The target is the DNA repair protein RadC from a Deltaproteobacteria bacterium, possibly just one domain of it: MEETVQRETTAIEIVKIQMVRDGSIEYGNKPISRPQELAELGLKLLKNADREMFILVCLNAKNFVNCIHLVAIGALDRTVVTPREVLKAALMSNAASIAFIHNHPSNDPQPSPEDVSMTKTLQKCADLFQIRVLDHVIVADDGRYESFAEKKIL

The starting binder is a 124-residue nanobody: QVQLQESGGGLVQAGGSLRLSCAASGRLSDIRSIGWFRQAPGKEREFVATVNWKYGNTVYADFVKGRFTLSRDNAKNMVYLQMNSLKPEDTAVYYCGAIETNYGLEDPNDYDYWGQGTQVTVSS

Computed backbone of the complex, before any changes:
Amino acid sequence: MEETVQRETTAIEIVKIQMVRDGSIEYGNKPISRPQELAELGLKLLKNADREMFILVCLNAKNFVNCIHLVAIGALDRTVVTPREVLKAALMSNAASIAFIHNHPSNDPQPSPEDVSMTKTLQKCADLFQIRVLDHVIVADDGRYESFAEKKIL
Amino acid sequence: QVQLQESGGGLVQAGGSLRLSCAASGRLSDIRSIGWFRQAPGKEREFVATVNWKYGNTVYADFVKGRFTLSRDNAKNMVYLQMNSLKPEDTAVYYCGAIETNYGLEDPNDYDYWGQGTQVTVSS
């Protein structure tokens, strides 16, 4: 039975917003001061990974890592990284700056044009919230990496 | 390739205000941030504040947050440090620096270009 009654009141949900711990890794108690250090962090997370992953690193104003968020884990052709998903985690962690790390299924750390375009979009969005993008690093299993900052893309 | 010129220093009473200016010239396309550092006698140069040249977001040292405001005027290639509620502990030579990377923004050893400095003296 469908009712056509106009409701005089409705339920308005009261919600909480929380970040939930999903694990941890050990890392030196020092700031990220070089692209290689960011790549080393990524390799710890990507060890034994057999698929493409996109990692958000959230940092305080002095570039110490606050937390890490695995934004996307997917098949080769289906990685989706959006400003909405990235900034949600950055804002919830109170990041002053952020960095990105990902790998390629080919194990070739060379940035694609799509990687560059996505990174610049994320940078513009983060800047509106006064969150600096430190770097984007693409890592290979053997420790090779390419830094967008070193390549002057960022 | 980049030249920086500070101005606006001087003598001020505790609780007073000063506005420092940094004029930037030369090849600014490679600059990521311009910042302020200070050096008291016998101490190392310490970070005060920095601003991203392209996007305008700012980073402040913990000790000056709330008292100092950093701003920029890209049309004039100027960076300003408004210093309010000054304390005798703020007495130092203030230096403007420019850095070509987003790493090491608070480390004076990573900055590529420096101005000559301007003296700020806060009397009690």

The site is mostly loops, including target residues 32–34, 61–63, 130–135, K152 and L154, with helices contributing P35, L38, D127 and A149. Numbering runs sequentially along each chain, without an antibody scheme. All structures and binding changes here are computed, and none is measured in the lab. Each step makes swaps in the template, the best design so far.

Problem: In step 1, the template is the starting binder, which has no reliable pose and so no known contacts. How would predicted binding shift with R32W in CDR1 and V59Y in CDR2?

Solution: It would likely weaken. The two added aromatic rings bring no settled pose, so contacts cannot explain the drop.

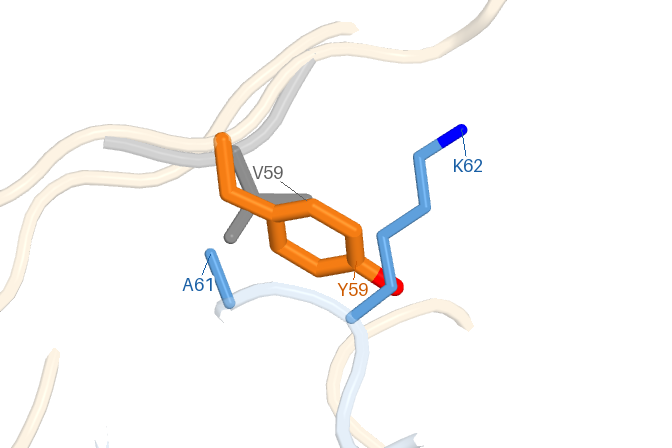
V59Y near target A61 and K62, with the old binder laid onto the new pose; old side chains are gray, new ones orange and target residues blue. Throughout, dashed lines are the polar contacts of just the one model drawn; some don't hold up in repeat predictions, and the text doesn't count them.

Problem: Step 2 replaces two tyrosines with smaller polar residues, Y55H in CDR2 and Y103Q in CDR3. Is predicted binding tighter, looser or the same?

Solution: Looser. The binder's placement remains uncertain, and neither swap can be singled out.

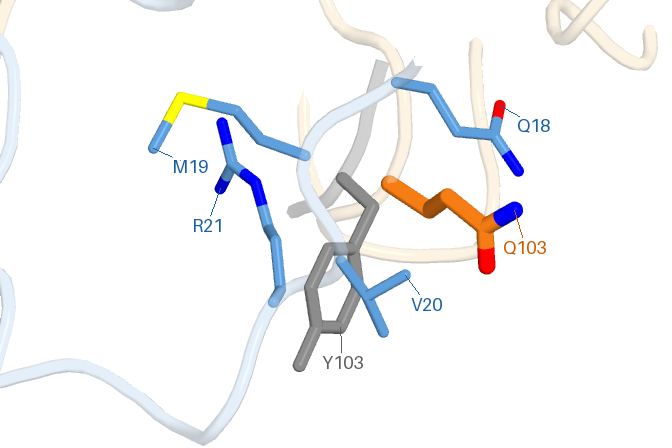
Y103Q near target Q18, M19, V20 and R21, with the old binder laid onto the new pose.

Problem: Step 3 shrinks two CDR3 neighbors with N102S and Y103L. Is this binder expected to be stickier?

Solution: No, less sticky. Again there is no dependable pose from which to read a cause.

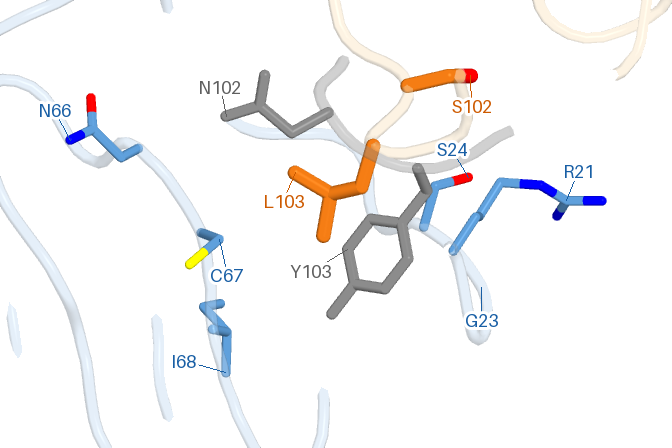
N102S and Y103L near target R21, S24, N66 and I68, with the old binder laid onto the new pose.

Problem: Step 4 puts flexible, nonpolar methionine into CDR2 and CDR3 through N57M and Y103M. Is the variant predicted to bind more strongly?

Solution: No, it appears to bind more weakly, and it still finds no definite position.

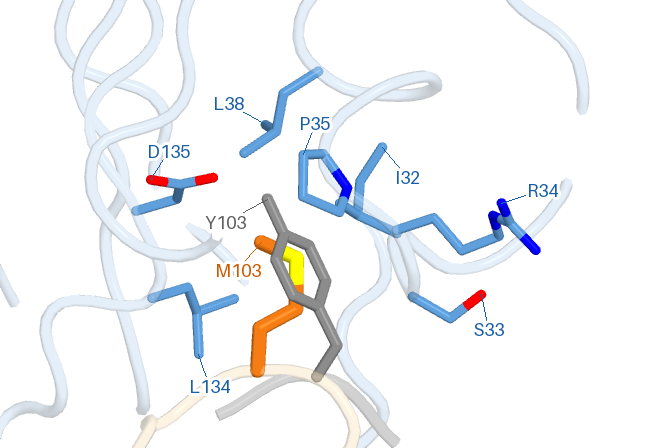
Y103M with target I32, R34, P35, L134 and D135.

Problem: Step 5 keeps both positions aromatic with Y55F and Y103W. How would predicted binding shift?

Solution: It would probably stay about the same, so the starting binder remains the template. A pose does emerge, however. F55 rests against target D127, while W103 lies against target residues 32–35, L38, L134 and D135, hydrogen bonding to D135 and the L134 backbone. This patch seems to accept a large ring bearing a hydrogen-bond donor.

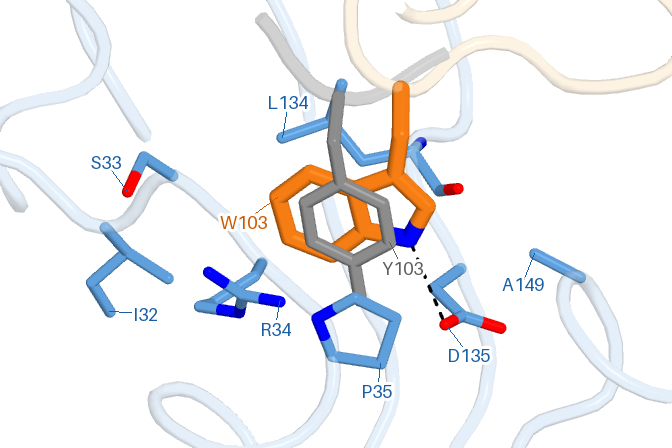
Y103W with target I32, R34, P35, L134 and D135.

Problem: Step 6 makes S33N in CDR1 and N102Y in CDR3, neither of which has known contacts yet. What is the predicted verdict: tighter, looser or the same?

Solution: Much tighter, and this becomes the template. Y102 leans on target R132 and L134, and its backbone hydrogen bonds to target N63. The binder's N33 makes no lasting contact. A ring covering leucine and the long arginine side chain is a plausible source of the gain, though the swaps are not tested separately.

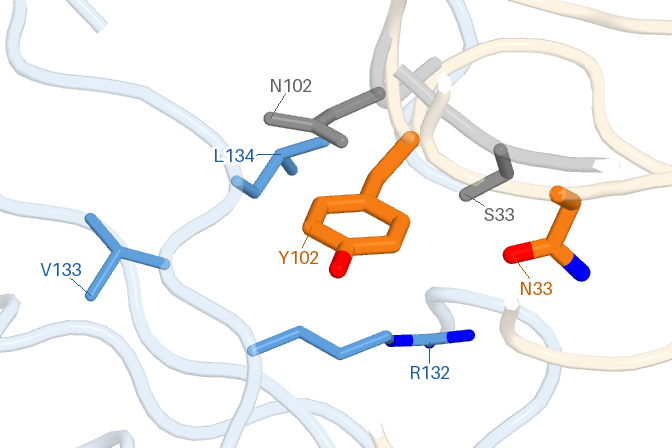
N102Y and S33N, with target R132, V133 and L134.

Problem: Step 7 makes Y102M and D110L in CDR3. Y102 touches target N63, R132 and L134, and D110 forms a salt bridge with target R34. Is the result expected to be stickier?

Solution: No, far less sticky, and the pose becomes unreliable. Methionine lacks the flat ring and leucine cannot pair with arginine; either loss could be responsible.

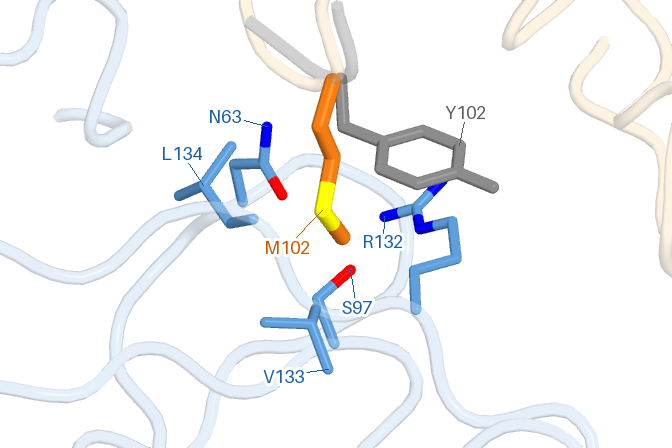
Y102M near target N63, R132 and L134, with the variant laid onto the earlier pose.

Problem: Step 8 makes Y103M and G104T. Y103 lies against target residues 32–35 and L134 and hydrogen bonds to D135, while G104 only grazes target S33. Is stronger binding predicted?

Solution: No, it appears far weaker, with no settled pose. Methionine gives up the ring and hydroxyl, and threonine may restrict a loop that needs glycine's flexibility.

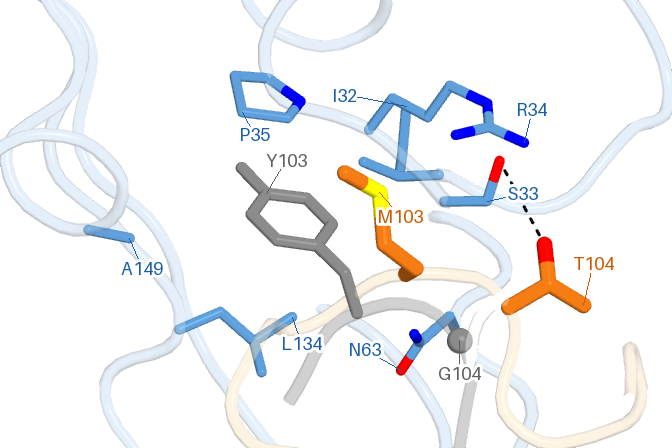
Y103M and G104T with target I32, S33, R34, P35 and L134.

Problem: In step 9, the CDR2 residue N52 just brushes target R132. How would predicted binding shift with N52E?

Solution: It would probably strengthen, and the swap joins the template. Longer and negatively charged, E52 forms a salt bridge with R132. That apparently outweighs three lost links: binder R32 to the target's L154 backbone, Y55 to its I131 backbone, and E100 to its K152.

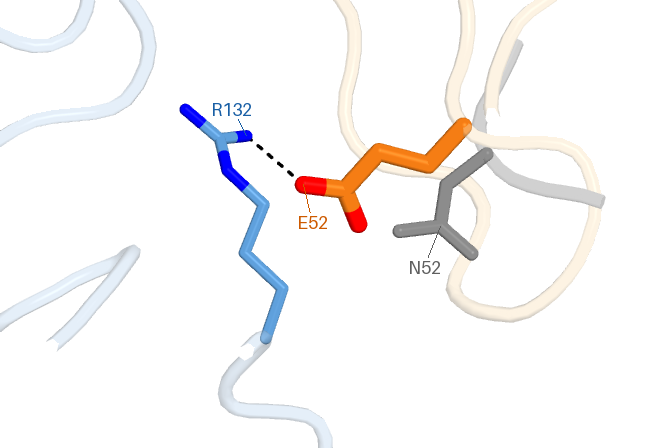
N52E with target R132.

Problem: Step 10 enlarges the ring that sits on target R132 and L134, with Y102W alone. Is predicted binding tighter, looser or the same?

Solution: Much looser. The pose shifts, and W102 takes over the patch Y103 held, hydrogen bonding to target D135 and the L134 backbone. Y103 moves to target E150, and binder E100 and D112 pair with K152. Meanwhile, Y55 loses its packing on target D127, and V59 leaves A61 and K62. Tryptophan seems to favor the neighboring patch at the expense of CDR2's grip.

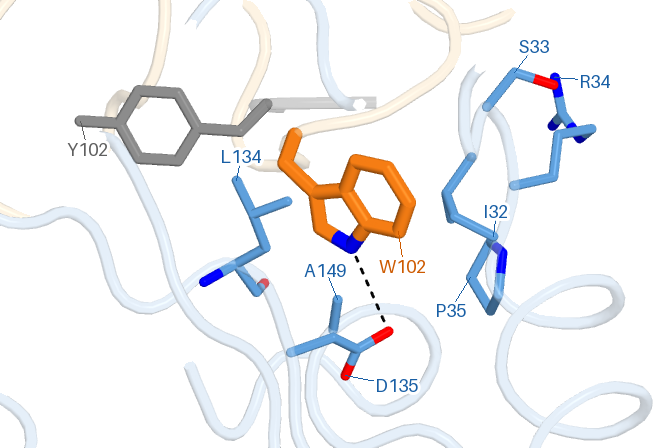
Y102W with target I32, R34, P35, L134 and D135.

Problem: Step 11 makes Y103K, placing a positive charge where tyrosine covers target residues 32–35 and L134 and bonds to D135. Is this expected to be stickier?

Solution: No, far less sticky, and no clear pose survives. Lysine could in principle pair with D135, but it probably fills the patch poorly and may be repelled by target R34.

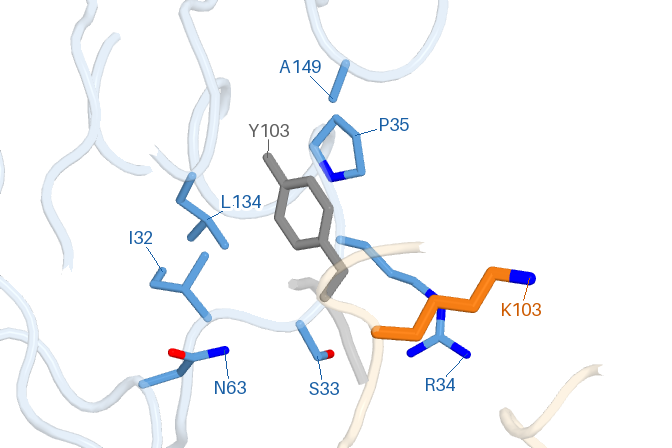
Y103K with target S33, R34, P35 and L134.

Problem: Step 12 combines Y102W, at the position touching target N63, R132 and L134, with G104E, at the glycine skimming target S33. Is stronger binding predicted?

Solution: No, it appears far weaker, and the placement is uncertain. Y102W is already costly alone, and glutamate does not rescue it.

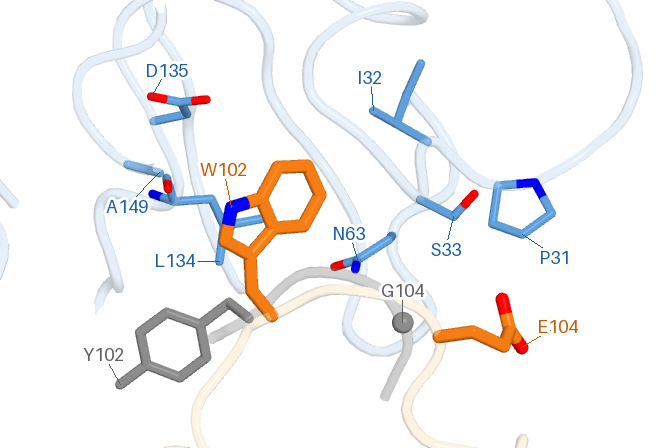
Y102W and G104E with target I32, S33, L134 and D135.

Problem: Step 13 makes Y55L and Y103F. Y55 hydrogen bonds to target D127 and lies along Q130, I131 and R132; Y103 covers its patch and bonds to D135. How would predicted binding shift?

Solution: It would likely weaken sharply, and the pose is lost. Both swaps remove a hydroxyl able to bond to an aspartate, so this step alone cannot say which matters.

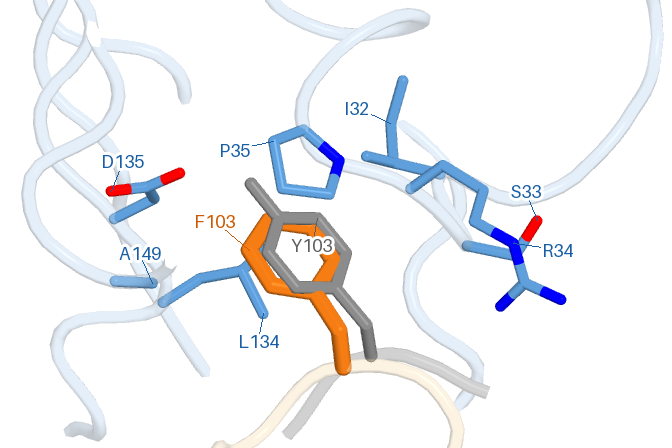
Y103F with target I32, R34, P35, L134 and D135.

Problem: Step 14 pairs Y55L, at the tyrosine bonded to target D127, with V59Y, at a valine resting on target A61 and K62. Is predicted binding tighter, looser or the same?

Solution: Tighter, and both swaps enter the template. L55 nestles against target D127, Q130 and R132, with a backbone hydrogen bond to Q130. Y59 keeps the A61 contact and hydrogen bonds to R132. Elsewhere, E52 packs against R132, N57 bonds to the Q130 backbone, and R32 regains L154.

CDR2 seems to fit more closely, though the credit cannot be divided. Leucine is tolerated here, which casts suspicion on Y103F in step 13. V59Y also appears in step 1, so its value may depend on the other residues present.

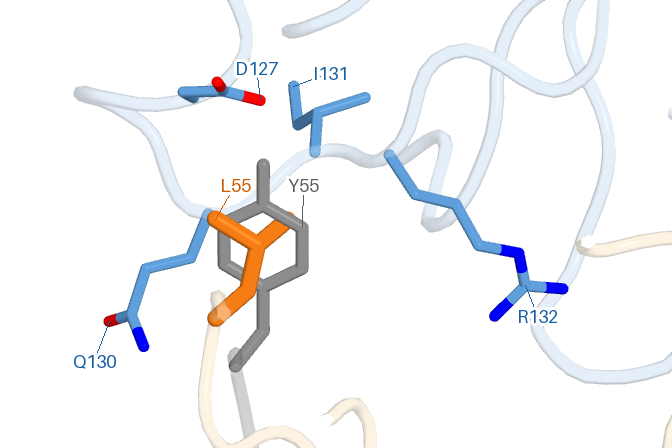
Y55L with target D127, Q130, I131 and R132.

Problem: Step 15 makes R32N and Y59F. Binder R32 hydrogen bonds to the target's L154 backbone, and Y59 touches target A61 and bonds to R132. Is the variant expected to be stickier?

Solution: No, far less sticky. The shorter N32 only grazes target R132, and F59 sits on A61 and K62 without a hydroxyl to offer. Losing either hydrogen bond, or both, may explain the drop.

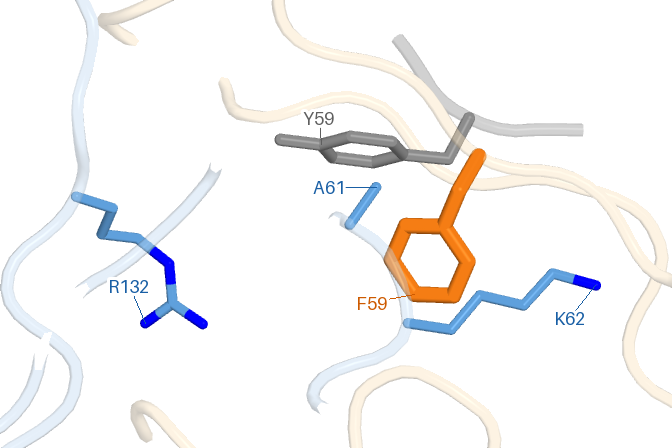
Y59F with target A61, K62 and R132.

The best design comes from step 14 and carries S33N, N52E, Y55L, V59Y and N102Y: QVQLQESGGGLVQAGGSLRLSCAASGRLSDIRNIGWFRQAPGKEREFVATVEWKLGNTYYADFVKGRFTLSRDNAKNMVYLQMNSLKPEDTAVYYCGAIETYYGLEDPNDYDYWGQGTQVTVSS

It is predicted to bind far better than the starting binder, with moderate confidence in the modelled interface.

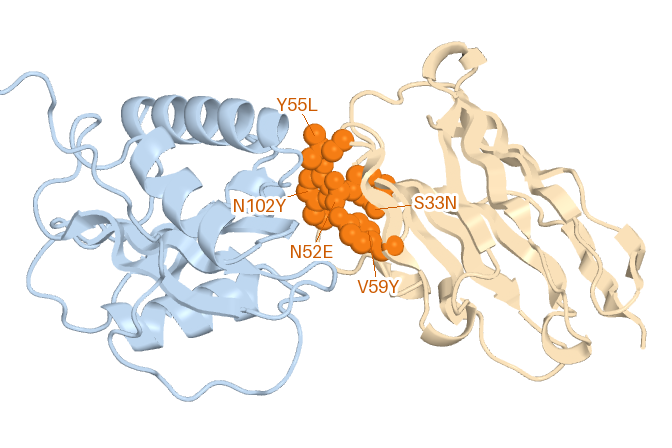
The final complex, with the target pale blue, the binder pale orange and side chains that differ from the start as orange spheres.

For this target, the predictions favor two adjacent CDR3 tyrosines: Y102 on target R132 and L134, and Y103 on target residues 32–35 and L134, donating a hydrogen bond to D135. They also favor surrounding R132 with an acid at binder position 52 and a tyrosine at 59, with leucine at 55 fitting alongside. Around this core, binder K54, E100 and D110 pair with target D127, K152 and R34, while binder R32 and N57 bond to the target backbone.

The predictions argue against tryptophan at 102 and lysine at 103. Less certainly, because these swaps come in pairs, they discourage other residues lacking a ring or donor at 103, replacing G104, and removing the polar groups at 32, 59 and 110.